The target is a bacterial glycosyltransferase.

Target sequence: LPQTQVLPEVDLVITHGGNNTVTESLFFGKPMVVLPIFWDQHDNARRIDETGFGIRLDTYSHGAEELRGAIAGLLDDGALADRLARVSRRLQAAPGTERAADLIERAAGG

Starting minibinder sequence: DEALEELRRNGRRILFVDDGRYYLFAIRPDDVYFYYSLDDDDARPTLLSFDDFHDRISALIRAAAQ

Backbone model:
Amino acid sequence: LPQTQVLPEVDLVITHGGNNTVTESLFFGKPMVVLPIFWDQHDNARRIDETGFGIRLDTYSHGAEELRGAIAGLLDDGALADRLARVSRRLQAAPGTERAADLIERAAGG
Amino acid sequence: DEALEELRRNGRRILFVDDGRYYLFAIRPDDVYFYYSLDDDDARPTLLSFDDFHDRISALIRAAAQ
Repeated sequence: LPQTQVLPEVDLVITHGGNNTVTESLFFGKPMVVLPIFWDQHDNARRIDETGFGIRLDTYSHGAEELRGAIAGLLDDGALADRLARVSRRLQAAPGTERAADLIERAAGG
Repeated sequence: DEALEELRRNGRRILFVDDGRYYLFAIRPDDVYFYYSLDDDDARPTLLSFDDFHDRISALIRAAAQ
């Protein structure tokens, strides 16, 4: 099932940080909890956390309270929702193919 | 479809993407309504504590990582 059909319907994404999911989540303006496993996922998770578009947690060792706090913090943050909406509008106006890491940096800079 | 309607009206909707699969949950203030694997047609809505929700996600992650 294409992510582009599902993402408009959700308020938050929990992902491992794969390039496609990160790119589409930003494209539709969705905050992320990122649980990296391998490869580029670790870099994507770090960048998402550093830019404030989401929260990275330890994939195998985080506790339930950490997850609850991350979800609640992201969903209750109205300034973040506004920021993500602006990023989404900008990305949709100028779509292109690029690596998730580059997209994250561009979305954060402005 | 009753679960789908309840999800749309009653919770903040969360997509969990794991191993190419999509799982939908609704998070309410005090509980979680587990709901659906979009790749499996046998999902039925289940009310979960947040701890049970976390356990479910952790189990899915471990199963996929093996």

The structures and outcomes here are computed rather than measured, so read every effect on binding as a prediction.

## Trial 1: S58M/I61T

The edits S58M/I61T are predicted to stabilize binding. Both lie in the binder's second helix. Serine 58 has no lasting partner, whereas the longer methionine reaches target Y60 and H62. Threonine 61 keeps target H16 and trades T59 and Y60 for I37. Covering two aromatic rings with a flexible, nonpolar side chain plausibly helps, though neither edit is tested alone. This variant becomes the parent sequence.

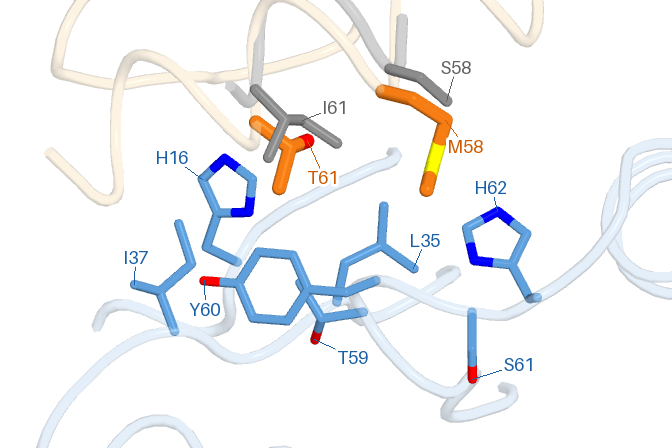
S58M/I61T near target H16, I37, Y60 and H62, with old side chains gray, new ones orange and target residues blue. These views use one predicted model apiece and draw its polar contacts as dashes; the text counts only contacts that most of the models share.

## Trial 2: Y22L/D52E

Modeling says Y22L/D52E leaves the interface about as strong as before. On the binder's second strand, leucine keeps tyrosine's contact with target Q3 and adds V6, suggesting that the ring is dispensable. Position 52, in the second helix, engages the target with neither acidic side chain. The parent sequence is unchanged.

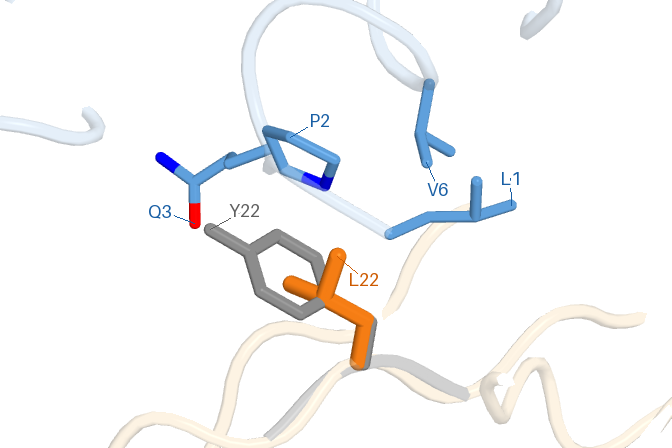
Y22L beside target Q3 and V6.

## Trial 3: L38V/R62H

The L38V/R62H substitutions are roughly neutral for predicted affinity. Shortening binder loop residue 38 removes its contacts with target L1 and V6. In the second helix, histidine 62 still rests against target Y60 but lacks arginine's hydrogen bond to its backbone. These losses appear tolerable, but neither edit is kept.

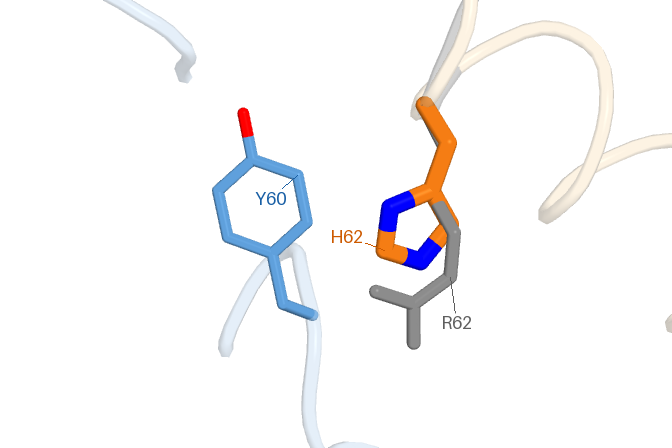
R62H beside target Y60.

## Trial 4: F16Q/M58Y

Under F16Q/M58Y, the interface is expected to weaken. On the binder's first strand, phenylalanine 16 touches target I14 and H16, while polar glutamine retains only I14. Tyrosine 58 keeps methionine's partners, target Y60 and H62, and adds hydrogen bonds to their backbone, but binder R62 and A65 lose interactions with Y60. New hydrogen bonds may not repay lost packing. The parent sequence stays.

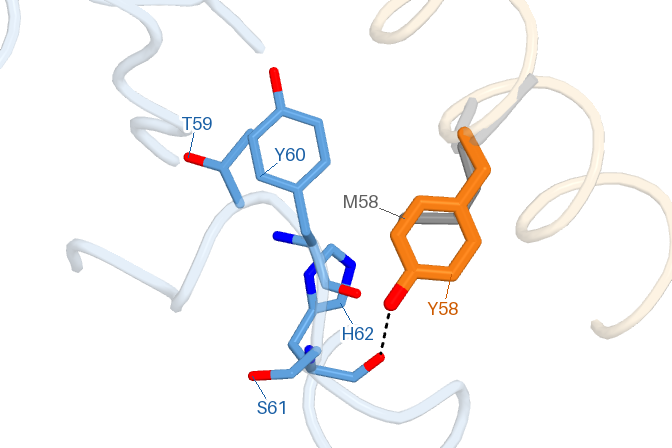
M58Y beside target Y60 and H62.

## Trial 5: R12P/D18S/S37D/L47R

The set R12P/D18S/S37D/L47R outperforms the parent sequence in predicted binding. Proline 12, in the loop before the binder's first strand, keeps target L75 and adds D11. On that strand, serine 18 hydrogen-bonds to target H16, as aspartate does. Binder positions 37 (a loop) and 47 (the fourth strand) have no stable partners before or after. Proline may stiffen the strand's entrance, but its contribution cannot be separated. All four edits join the parent sequence.

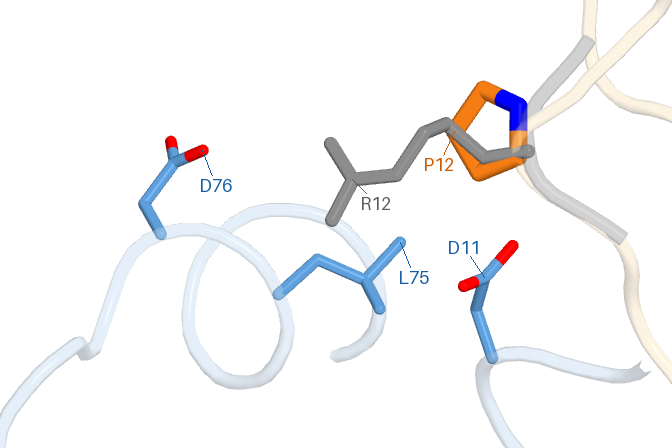
R12P near target D11 and L75.

## Trial 6: L4M/P29G

For L4M/P29G, the computed verdict is neutral for binding. In the binder's first helix, leucine 4 lies against target L1 and E9, whereas methionine only grazes E9. Loop residue 29 goes from no regular contact to brushing target R68. Both sites seem tolerant, and the parent sequence stands.

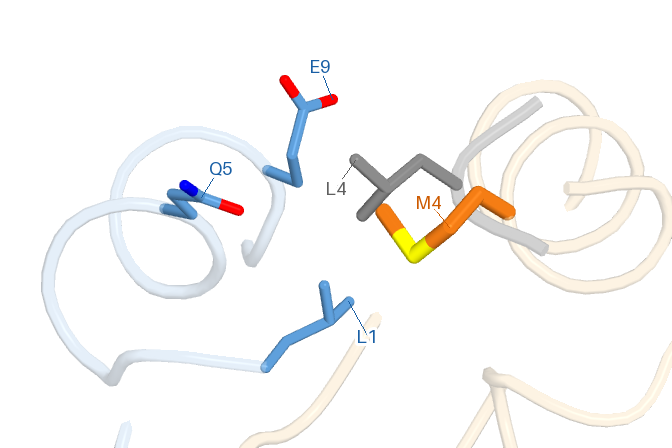
L4M near target L1 and E9.

## Trial 7: D1I/S18I/M58L/A65L

Modeling says D1I/S18I/M58L/A65L greatly weakens the interface. Isoleucine 18 cannot make serine's hydrogen bond to target H16, and branched leucine 58 loses target Y60 and only skims T59 and H62. In the second helix, leucine 65 adds target F38 to alanine's I37 and Y60, while the binder's new first residue just reaches target Q5. The losses at 18 and 58 are plausible causes, and the set is discarded.

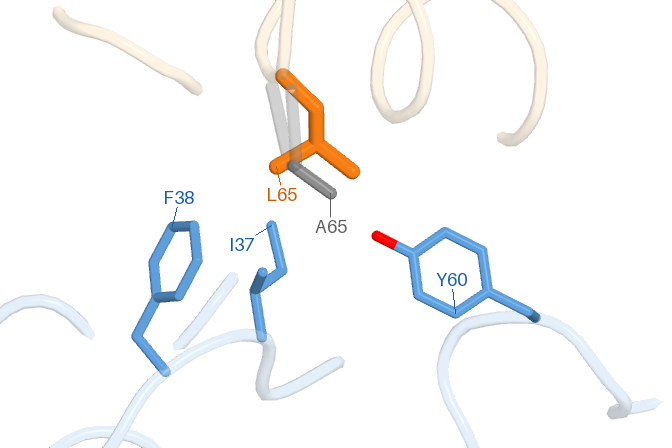
A65L near target I37, F38 and Y60.

## Trial 8: R8N/F16V/D39K/R62E

The R8N/F16V/D39K/R62E substitutions reduce predicted affinity. Asparagine 8 gives up the first helix's salt bridge to target E9, and valine 16 keeps target I14 but misses H16. Lysine 39, in a loop, loses the hydrogen bond to the backbone of target L1, and glutamate 62 lets go of target Y60. Since every edit removes something, none can be singled out. None is kept.

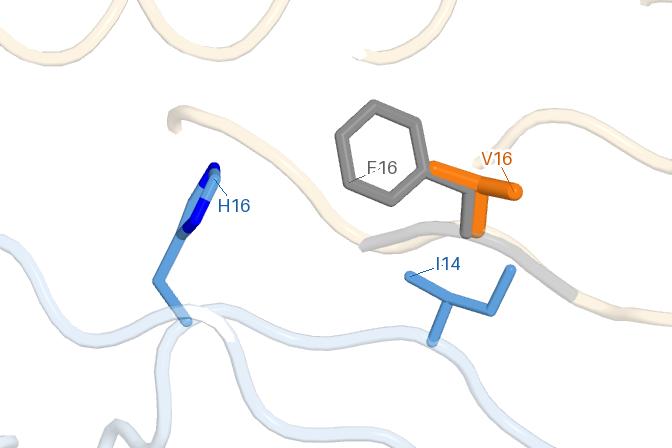
F16V beside target I14 and H16.

## Trial 9: F50Y/T61L

Under F50Y/T61L, the modeled interface becomes weaker. In the binder's second helix, phenylalanine 50 covers target A64, L67 and R68. Tyrosine retains only R68, perhaps because its hydroxyl suits this largely nonpolar patch poorly. Leucine 61 keeps target H16 but exchanges I37 for L35 and T59, partly resembling the starting isoleucine. The parent sequence remains.

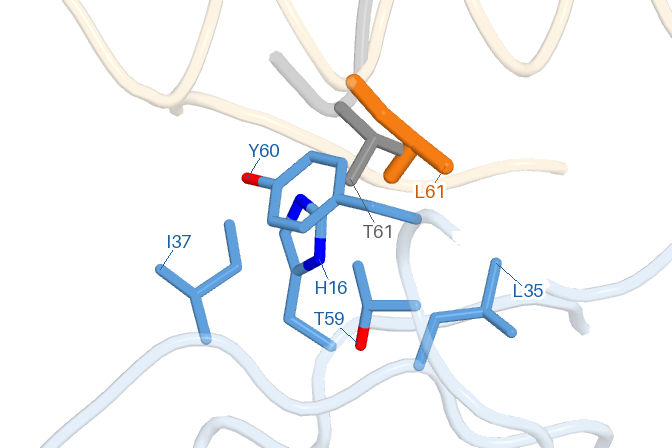
T61L among target H16, L35, I37 and T59.

## Trial 10: S18T/H54L

The pair S18T/H54L underperforms the parent sequence in predicted binding. Threonine 18 preserves serine's interactions with target H16. In the second helix, histidine 54 hydrogen-bonds to target H62 and nestles against H62, G63, A64 and L67, while leucine keeps only G63 and A64. That makes H54L the likelier cause. Both edits are dropped.

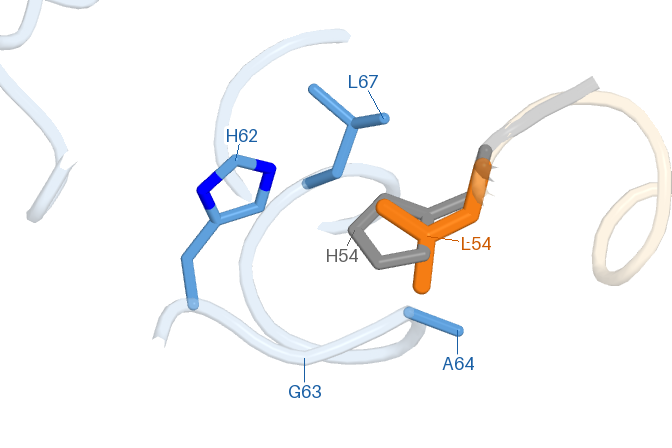
H54L near target H62, G63, A64 and L67.

## Trial 11: P12H/V17L

The edits P12H/V17L are predicted to destabilize binding. Histidine 12 still touches target D11 and L75. On the first strand, leucine 17 keeps valine's backbone hydrogen bond to target I14 and its contact with T21. These unchanged partners do not explain the result. The parent sequence is retained.

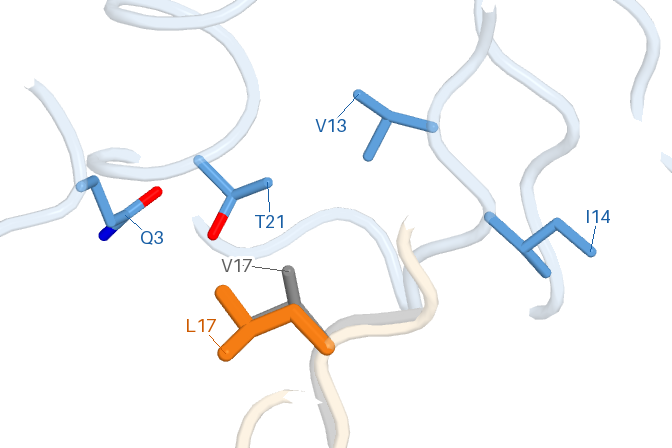
V17L near target I14 and T21.

## Trial 12: D1R/R13P/P29G/D41P

Modeling says D1R/R13P/P29G/D41P weakens the interface. On the first strand, proline 13 keeps target V10 and some backbone pairing with D11, but loses arginine's salt bridge to D11 and hydrogen bonds to E9 and L12. Proline has neither a charge nor a backbone NH, which probably matters here. Binder residues 1 and 29 now graze target Q5 and R68, and loop residue 41 stays unengaged. Nothing carries forward.

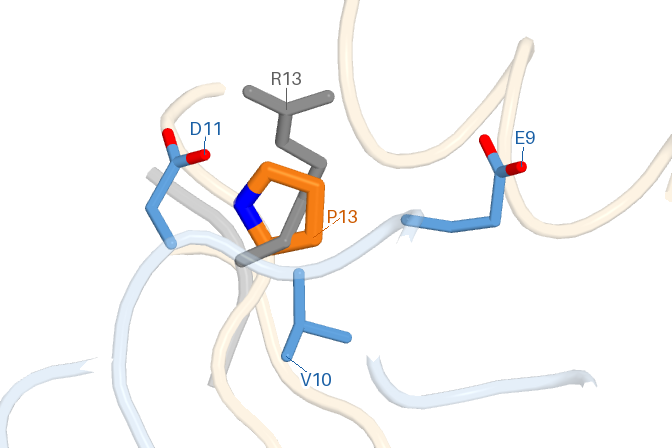
R13P beside target E9, V10 and D11.

## Trial 13: Y22L/P29G

The Y22L/P29G substitutions leave predicted affinity about the same. Leucine 22 loses tyrosine's hydrogen bond to target Q3 but stays against it, and glycine 29 again brushes target R68. This agrees with the tolerance seen in trials 2 and 6. The parent sequence is unchanged.

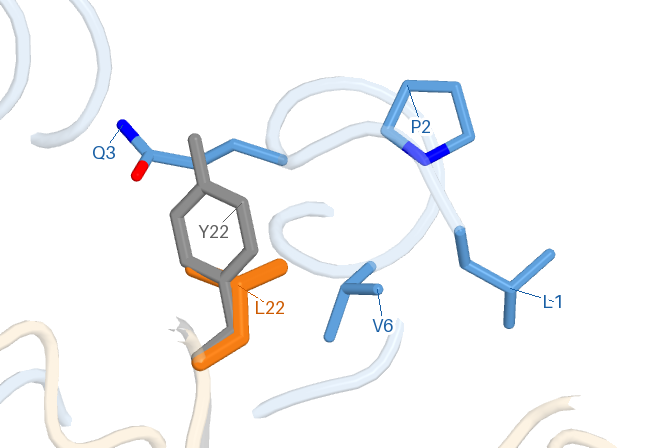
Y22L near target Q3 and V6.

## Trial 14: D1V/H54Y

Under D1V/H54Y, the interface is expected to become weaker. Binder residue 1 remains without a partner. Tyrosine 54 keeps histidine's packing and its hydrogen bond to the backbone of target H62, but loses the bond to that side chain. Neighboring binder F53 also loses target L67 and I71. Together with trial 10, this suggests that histidine's size and polarity both matter. Neither edit is kept.

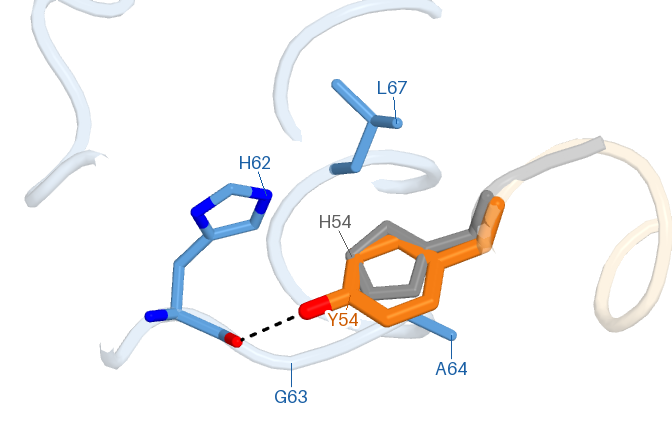
H54Y near target H62, A64 and L67.

## Trial 15: D1Q/L4F/V17P/M58P

The set D1Q/L4F/V17P/M58P falls far below the parent sequence in predicted binding. Proline 17 loses the backbone hydrogen bond to target I14. Proline 58 abandons target Y60 and H62 and may distort its helix. Phenylalanine 4 keeps target E9 and swaps L1 for V6, while binder residue 1 remains unengaged. Either proline could be costly, and the set is discarded.

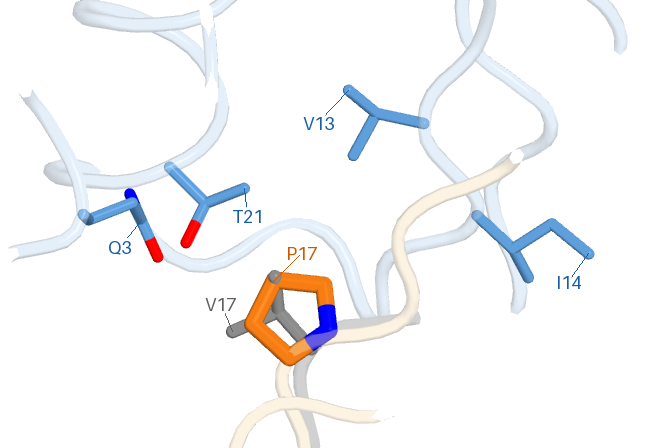
V17P near target V13, I14 and T21.

## Trial 16: L4M/V17P

For L4M/V17P, the computed verdict is neutral for binding. Methionine 4 retains target L1 and E9. Proline 17 again lacks the bond to target I14, but settles against Q3, V13 and T21, which may compensate. Its tolerance here points toward M58P in trial 15, without proving it responsible. The parent sequence stays.

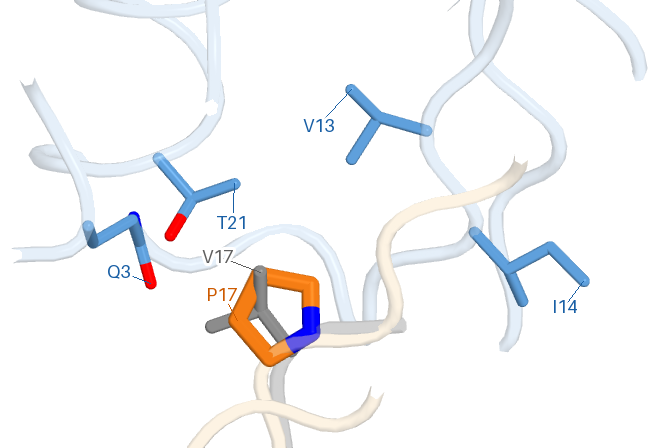
V17P beside target Q3, V13 and T21.

## The resulting design

The best design overall comes from trial 5 and carries R12P/D18S/S37D/L47R/S58M/I61T relative to the start.

Final sequence: DEALEELRRNGPRILFVSDGRYYLFAIRPDDVYFYYDLDDDDARPTRLSFDDFHDRIMALTRAAAQ

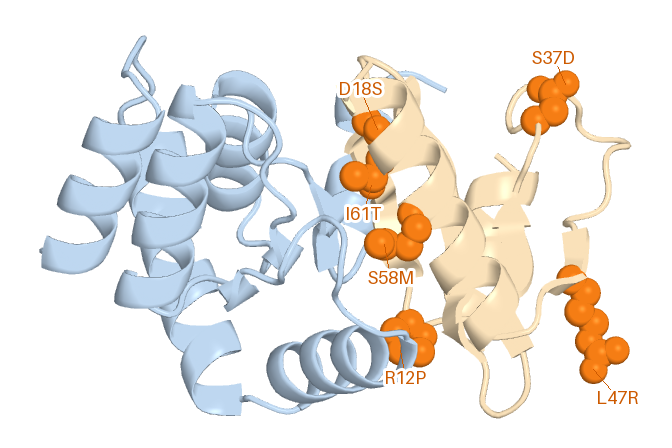
The final complex, with the target pale blue, the binder pale orange and side chains that differ from the start as orange spheres.

The predictions favor a binder that pairs a strand with target D11 through I14 and lays a helix against target Y60 through I71. Because the edits come in groups, individual preferences are inferences. Along the strand, they favor proline at the entrance (12), arginine at 13 for target D11, and phenylalanine at 16 and a small hydrogen-bonding serine at 18 for target H16. Nonpolar binder I14 and L15 also sit in the interface but are never varied.

On the helix, they favor phenylalanine at 50 near target L67, histidine at 54 to bond with target H62, flexible methionine at 58 across target Y60 and H62, and compact threonine at 61 by target H16 and I37. Binder positions 4, 22, 29, 38 and 52 tolerate some change. The predictions argue against proline at 13 or 58, replacing F16 or H54, and gaining new contacts at the expense of this central packing.